# Antibody substitutions against a GNAT family acetyltransferase

Target, a GNAT family N-acetyltransferase from Gammaproteobacteria: MEHQNNVLSNIKINAISWEQTMPIRHRVLWPDKPPEFCHIDGDAEAMHFGAFVNEILVCVASIYVDKNKARLRKFATDTSYQGQGVGSIMLNHIVQYLKKIQTEFFWCDARESALGIYQKLGMKKCSERFYKADVAYFKMELAL

Starting antibody Fv: VH: QITLKESGPTLVKPTQTLTLTCTFSGFSLNSPFGINSWIRQPPGKALEWLASIGARDKKAYNPSLKSRLTVTKDTSKNQVVLTMTNMDPVDTATYYCAREEGNGFGYWGQGTLVTVSS VL: DIQMTQSPSSLSTSVGDRVTITCRASQDIGIYLAWYQQKPGKAPKLLIYDAKHLQSGVASRFSGSGSGTDFTFTISSLQPEDVATYFCQQTLKFPETFGQGTKLEIK

This is the structural model for those sequences.
């Protein structure tokens, strides 16, 4: 509790380049793939966020905007910092920024096992369950 | 190193239209992130936000001045331009361009003093 | 619109003293508060963002705290180079709004 509060109180959220997201994308999302696999079409035009604890990058998230709709992709927290609220702080920061720049919708494909973090943000299911490689998903959205 | 520089007239007459240009160096306005703003400061007074332009040319204006303000972005010239119509002596101020990337205005131009007098 | 009210409007104190400046928002702005230093004839310089985080290159004697509506800016030990006007700004939403400033002088 007290240690977790110190981590939360020391989290700094900054804009980062897509290149800076790659180590965490690789380590957390695709550890068995070559690093270049982690690059996504549209990264150069997307908005990328990093969460830092004591100057160490521990969480990344990427936002792809089409007209007034923003899609969250590649949201990943380093394994040694998971479960400490870092992801929630990141998502809240992103939502506030998206509201300020007048984005109309925020959405993602969410694993069924991870709906809680998105539901706490106020996102709602907007699809039936669907599957990617036997893993259950829902589309989640939030009107801004 | 990112720098911003304001350019435009330093003296205008009442009723004239002011056009100021902010030129960015060390950074491309094609970036999908950040908000570029015009902020003025009358001599000895507080900062007053005028207008902002962000990604996808989303704009915001000070409500009390909205009818007089236009902000545009020219990514090919790496410039943000402010136009303010019907200038009056009370509009005499230092005009700054500034940029934020979600963490307050971390980048400022040096400012340009615009005097409005007959 | 979110009004920012800053206190005091001016302050005169000695080198080495602790300086405290407060900023109040007319509605809840969470942590979305920045502090700036401005010296005569110069553009403002961002010192603190998100209420408490030091901007890169800013001395550690500067600090900020608060959330919601009440915010505090502190200089732990005043230095001669800190003579300036200090402004708060809410960064939550448009219109962007600034405090009226606190002019800091050395006795």
């Amino acid at each position: 509790m007290e240690h977790q509060n110190n981590v939360l109180s020391n989290i700094k959220i900054n804009a980062i380049s897509w290149e800076q997201t790659m180590p965490i994308r690789h380590r957390v999302l695709w550890p068995d793939k070559p690093p270049e696999f982690c690059h996504i079409d549209g990264d150069a035009e997307a908005m990328h966020f990093g969460a830092f604890v004591n100057e160490i990058l521990v969480c990344v998230a990427s936002i792809y905007v089409d007209k007034n709709k923003a899609r969250l992709r590649k949201f990943a927290t380093d394994t040694s910092y998971q479960g400490q609220g870092v992801g929630s702080i990141m998502l809240n920061h992103i939502v506030q920024y998206l509201k300020k720049i007048q984005t109309e919708f925020f959405w993602c494909d969410a694993r069924e096992s991870a709906l809680g973090i998105y539901q706490k943000l106020g996102m709602k299911k907007c699809s039936e369950r669907f599957y990617k490689a036997d893993v259950a998903y829902f589309k989640m959205e939030l009107a801004l | 190193q990112i720098t911003l520089k304001e350019s435009g007239p330093t003296l205008v007459k009442p009723t004239q239209t002011l056009t100021l240009t902010c030129t960015f160096s060390g950074f491309s306005l094609n970036s999908p992130f950040g908000i570029n703003s015009w902020i003025r400061q009358p001599p000895g007074k507080a900062l007053e936000w005028l207008a902002s332009i962000g990604a996808r040319d989303k704009k915001a204006y000070n409500p009390s001045l909205k009818s007089r303000l236009t902000v545009t972005k020219d990514t090919s010239k790496n410039q943000v331009v402010l136009t303010m119509t019907n200038m009056d002596p009370v509009d005499t101020a230092t005009y700054y361009c500034a940029r934020e990337e979600g963490n307050g205005f971390g980048y400022w131009g040096q400012g340009t003093l615009v005097t409005v007098s007959s | 619109d979110i009004q920012m009210t800053q206190s005091p409007s001016s302050l005169s104190t000695s080198v080495g003293d602790r300086v405290t400046i407060t900023c109040r928002a007319s509605q809840d702005i969470g942590i979305y508060l920045a502090w700036y230093q401005q010296k005569p004839g110069k553009a403002p310089k961002l010192l603190i963002y998100d209420a408490k985080h030091l901007q890169s290159g800013v001395a550690s004697r500067f600090s900020g705290s608060g959330s919601g509506t009440d915010f505090t800016f502190t200089i732990s030990s005043l230095q001669p180079e800190d003579v300036a006007t200090y402004f708060c700004q809410q960064t939550l939403k448009f219109p962007e709004t600034f405090g009226q400033g606190t002019k800091l002088e050395i006795k």

The site includes the target helix carrying H93, Q96, Y97, K100 and I101, the stretch from S9 to I16, and strands and loops near M47 and V65. Heavy F33 lies against target A15, M47, F49 and Y97, while heavy E100 and light E96 form salt bridges with target K100.

Antibody residues are marked heavy or light and numbered sequentially along each chain. The structures and binding effects described here may be plausible, but all are computed and none is measured. Each design is made from, and compared with, the best so far, called the parent.

## Around target K100 and the S9 to N14 stretch

Design 1. Light F94, in CDR-L3, rests against target K100. What happens when light F94Y adds a hydroxyl to the ring?

Result: Predicted binding is much weaker, and the parent stays. The complex cannot be modelled reliably, so there are no new contacts to read. Possibly the ring tip has no room for a polar addition.

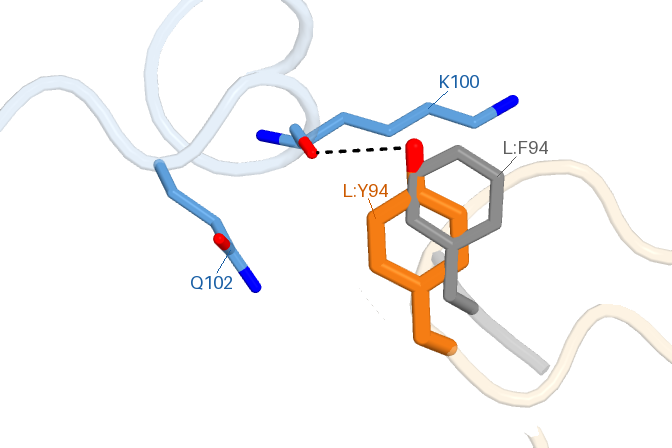
Light F94Y, with the old side chain in gray, the new one in orange, and target K100 and Q102 in blue. The close-ups each come from a single predicted structure, whose polar contacts are dashed; the text goes by what most predictions agree on, which may be fewer bonds.

Design 2. Heavy I35, in CDR-H1, contacts target K100 and I101. How does heavy I35V, shorter by a carbon, compare?

Result: It ranks far worse. Valine only grazes target I101, and elsewhere light H53 loses contact with target N10. Isoleucine's extra reach probably helps fill the space against the helix.

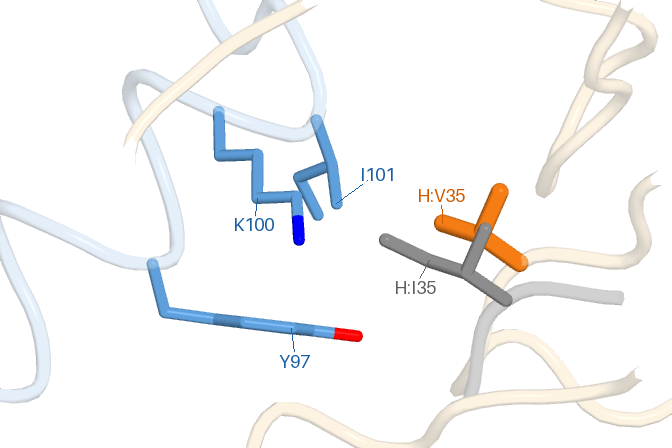
Heavy I35V beside target Y97, K100 and I101.

Design 3. Light Y49, a framework residue, lies against target K12 and hydrogen-bonds to target N14, while light L92 in CDR-L3 contacts target Q96. What does light Y49F/L92V do?

Result: Predicted binding is essentially unchanged, and the parent is kept. Phenylalanine retains the target K12 contact without the hydrogen bond, and valine just brushes target Q96 and K100. Neither the hydroxyl nor the full leucine seems essential, although they are tested only together.

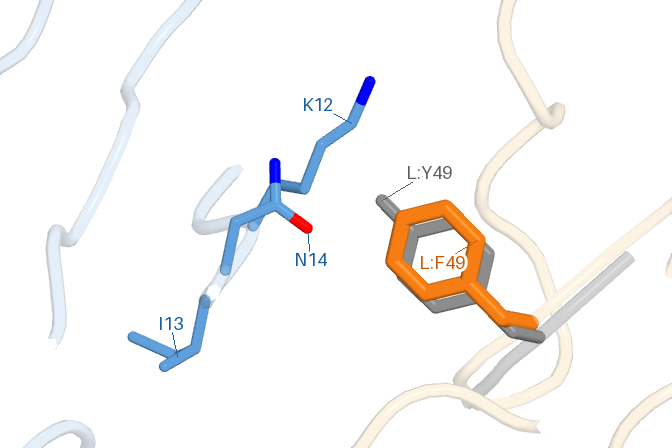
Light Y49F beside target K12, I13 and N14.

Design 4. Heavy I35N puts a polar amide where isoleucine meets target K100 and I101. What is the effect?

Result: Predicted binding is greatly reduced, and no dependable structure emerges. Taken with the valine design, this suggests that the position needs both reach and a hydrophobic surface.

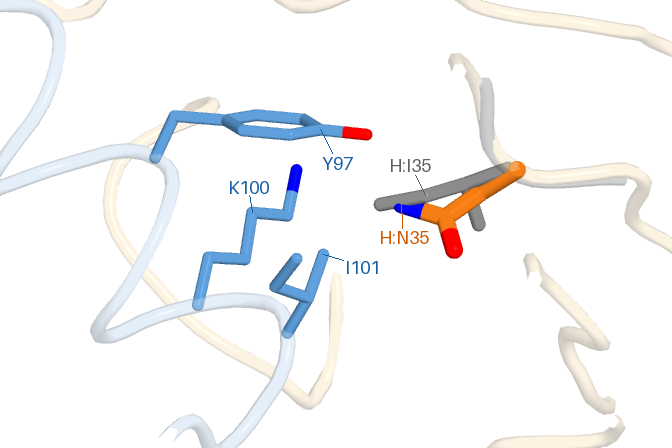
Heavy I35N, overlaid on the parent's pose, with target Y97, K100 and I101.

Design 5. Light F94N replaces the ring against target K100 with a small amide. How does it rank?

Result: Far worse, with the antibody's placement left uncertain. Lysine has a long hydrocarbon stem beneath its charge, and a preference for nonpolar contact with that stem would fit both the asparagine and tyrosine results.

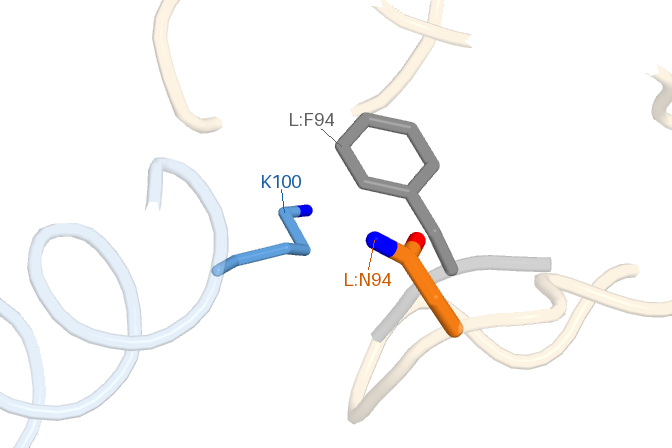
Light F94N beside target K100.

Design 6. Light Y49 contacts target K12 and N14. What follows when light Y49D places a negative charge near that lysine?

Result: Predicted binding is much weaker, and the modelled arrangement is too uncertain to interpret. Since phenylalanine is tolerated here in design 3, the ring is probably what matters. A short carboxylate offers little surface and is costly to strip of water.

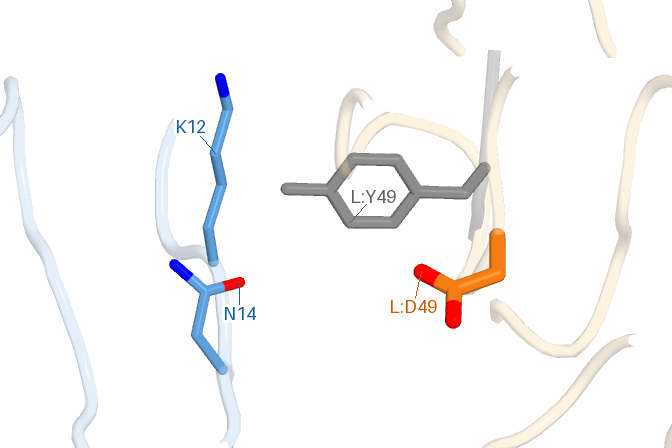
Light Y49D beside target K12 and N14.

Design 7. Light K52, in CDR-L2, contacts target S9 and hydrogen-bonds to its backbone, while light K93 in CDR-L3 skims target K100. How does light K52S/K93W fare?

Result: It ranks far worse, so the starting design remains the parent. No trustworthy complex is obtained. Serine may be too short to reach target S9, or tryptophan may crowd its neighbors, but the two effects cannot be separated.

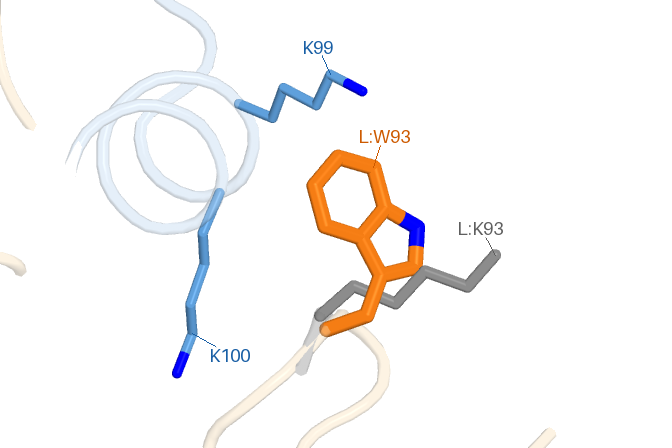
Light K93W beside target K99 and K100.

## The flanks of the target helix

Design 8. Heavy A60, in CDR-H2, has no consistent contact with the target. What does the much larger side chain of heavy A60F bring?

Result: Predicted binding is improved, and this design becomes the parent. The ring lies against target I101 and Q102, and heavy K58 gains a hydrogen bond to the target Q102 backbone. Heavy I35 loses contact with target K100, as does light Y49 with target K12. Covering the hydrophobic end of the helix apparently outweighs those losses.

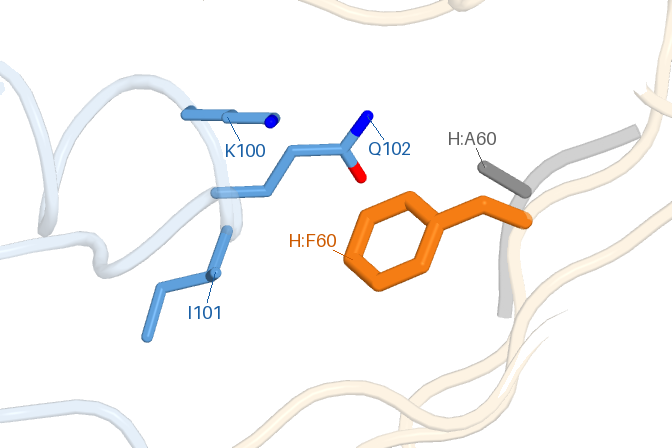
Heavy A60F beside target K100, I101 and Q102.

Design 9. Light Y32, in CDR-L1, rests on target Q96 in this parent. Does the broader ring of light Y32W change the ranking?

Result: The design ranks about the same and is not carried forward. Tryptophan reaches target H93 as well as Q96, and the light L92 backbone gains a hydrogen bond to target Q96. These added contacts bring no clear predicted benefit.

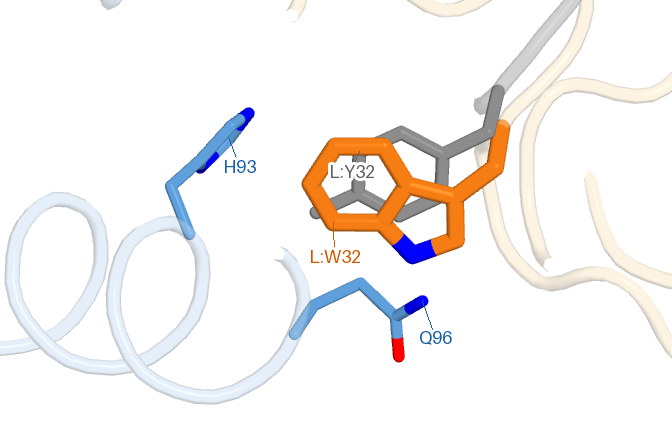
Light Y32W beside target H93 and Q96.

Design 10. Heavy S31, in CDR-H1, makes no lasting target contact, and light K93 only grazes target K100. What comes of combining heavy S31Y/light K93Q?

Result: Predicted binding is stronger, and both substitutions enter the parent. Heavy Y31 lightly touches target I16, light Q93 still grazes target K100, and light K52 settles against target S9 again. Such small contact changes do not clearly explain the gain, and this design alone cannot assign it to either substitution.

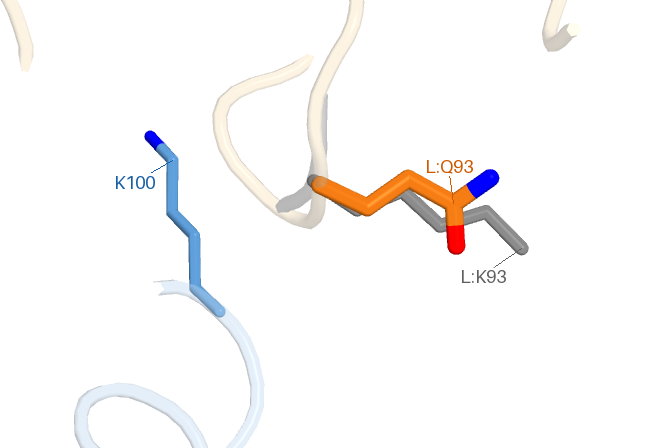
Light K93Q beside target K100.

## Light CDR-L2 and target N10 to K12

Design 11. Light H53 contacts target N10 and K12 and hydrogen-bonds to the target I11 backbone. How does light H53W compare?

Result: It ranks better and becomes the parent. Tryptophan spreads across target N10, I11 and K12, although the hydrogen bond goes and light K52 sits less closely against target S9. Broad contact seems to be worth more here than histidine's polar bond.

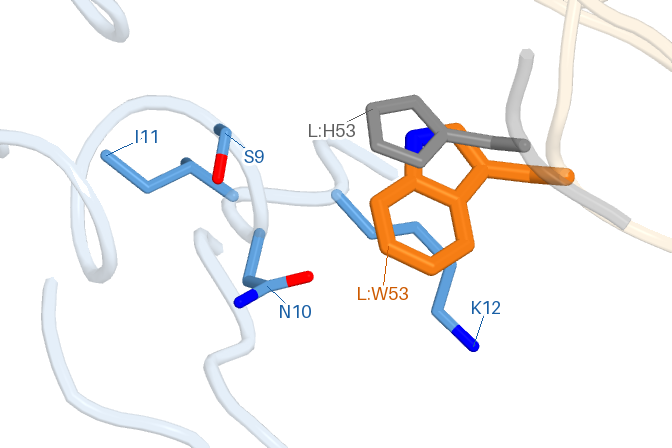
Light H53W beside target S9, N10, I11 and K12.

Design 12. Light W53 now spans target N10, I11 and K12. What happens with the small, hydroxyl-bearing side chain of light W53T?

Result: Predicted binding is sharply reduced, so tryptophan stays. Threonine reaches only target K12, and light K52 loses its hydrogen bond to target S9. Hydrogen bonds appear from heavy Y31 to the target I16 backbone and from heavy N103 to target N14, but do not compensate. The order of tryptophan, histidine, then threonine suggests that ring surface matters.

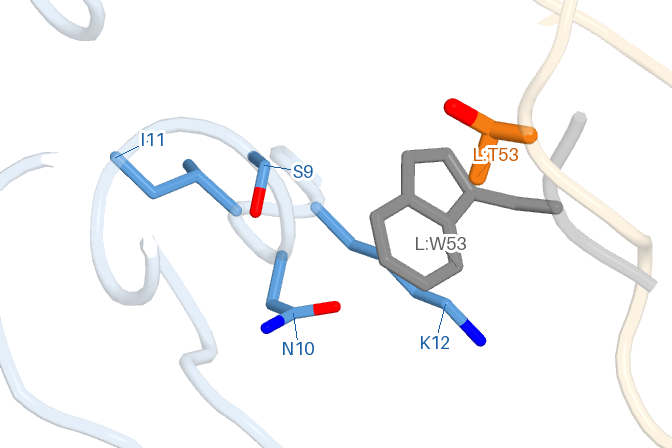
Light W53T beside target S9, N10, I11 and K12.

## Loops around the rim of the site

Design 13. In this parent, heavy Y31 brushes target I16, A44 and A46. What does heavy Y31I do by exchanging its ring for a branched chain?

Result: Predicted binding is weaker, and tyrosine is kept. Isoleucine makes no persistent target contact, and heavy K58 loses its hydrogen bond to the target Q102 backbone. Tyrosine's reach may therefore be useful despite its faint contacts, or isoleucine may suit the loop poorly.

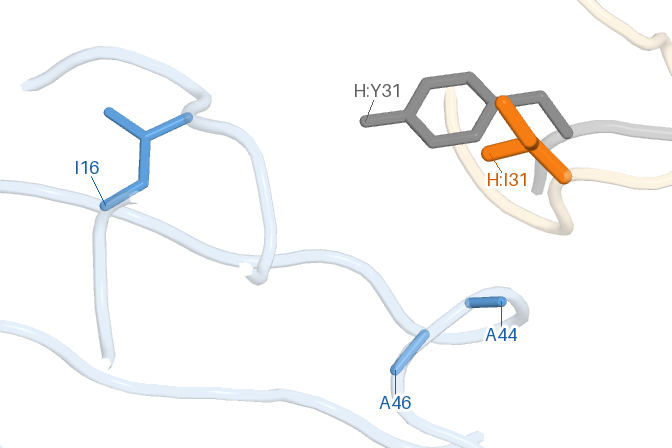
Heavy Y31I beside target I16, A44 and A46.

Design 14. Heavy K58, in CDR-H2, hydrogen-bonds to target N68 and the target Q102 backbone, while light F94 lies against target K100. How does heavy K58T/light F94P rank?

Result: It ranks worse, and the parent stays. Threonine contacts target Q102 without either hydrogen bond, and proline scarcely reaches target K100. Heavy F33 shifts from target A15, F49 and Y97 toward target A46 and V65, while heavy I35 regains target K100. Either substitution could account for the rearrangement and the decline.

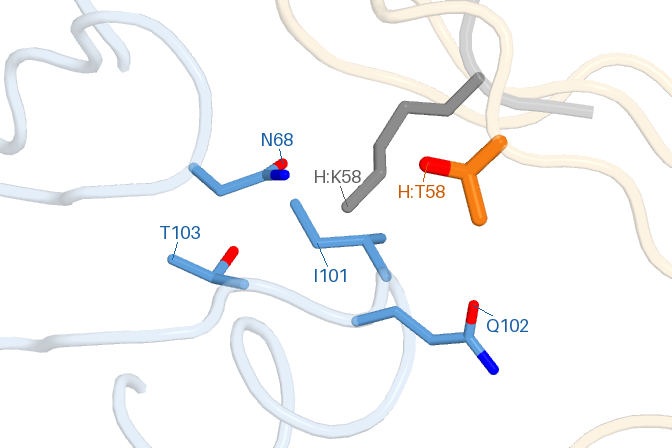
Heavy K58T beside target N68, I101, Q102 and T103.

Design 15. Light Y32 rests on target Q96. What is the effect of light Y32R, with its flexible, positively charged side chain?

Result: Predicted binding is about unchanged, and tyrosine is retained. Arginine keeps the target Q96 contact, and heavy N103 gains a hydrogen bond to target N14. As tryptophan also ranks similarly, this position appears to accept varied large side chains.

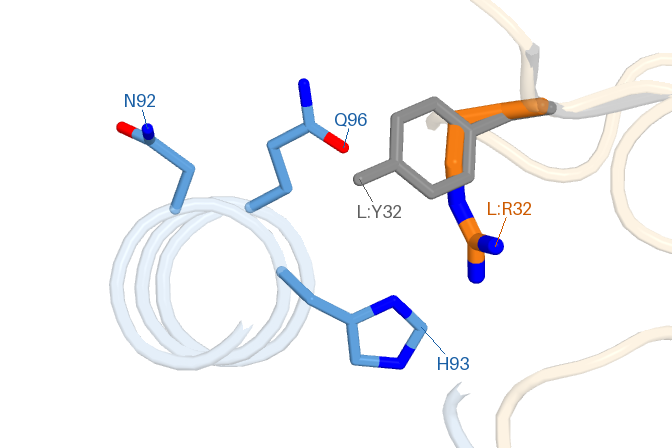
Light Y32R beside target N92, H93 and Q96.

## The whole interface

The best overall is design 11, carrying heavy S31Y/A60F and light H53W/K93Q. It ranks far better than the start, and its interface is predicted with confidence.

Its sequence: VH: QITLKESGPTLVKPTQTLTLTCTFSGFSLNYPFGINSWIRQPPGKALEWLASIGARDKKFYNPSLKSRLTVTKDTSKNQVVLTMTNMDPVDTATYYCAREEGNGFGYWGQGTLVTVSS VL: DIQMTQSPSSLSTSVGDRVTITCRASQDIGIYLAWYQQKPGKAPKLLIYDAKWLQSGVASRFSGSGSGTDFTFTISSLQPEDVATYFCQQTLQFPETFGQGTKLEIK

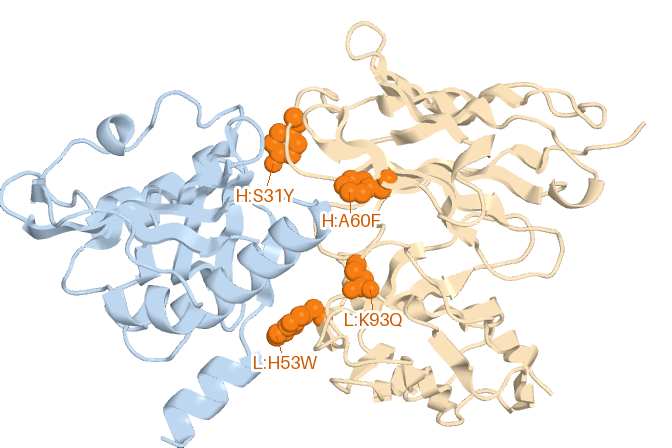
The final complex, with the target in pale blue, the antibody in pale orange, and side chains that differ from the start as orange spheres.

The predictions favor nonpolar cover around target K100 and I101, supplied by isoleucine at heavy 35 and phenylalanines at heavy 60 and light 94. Along target N10 to N14 they favor aromatic rings, with tryptophan at light 53 and tyrosine or, apparently, phenylalanine at light 49. Tyrosine is preferred to isoleucine at heavy 31, whereas light 32 is permissive among the large residues tried.

The best model also keeps the salt bridges from heavy E100 and light E96 to target K100, and heavy F33 on its hydrophobic patch, though no design tests these residues directly.

The predictions argue against shortening heavy I35, adding polarity at heavy 35 or light 94, and replacing the rings at light 49 or 53 with small polar groups. They also lean toward keeping heavy K58 and light K52, whose long side chains reach the target backbone, although that evidence comes only from paired substitutions.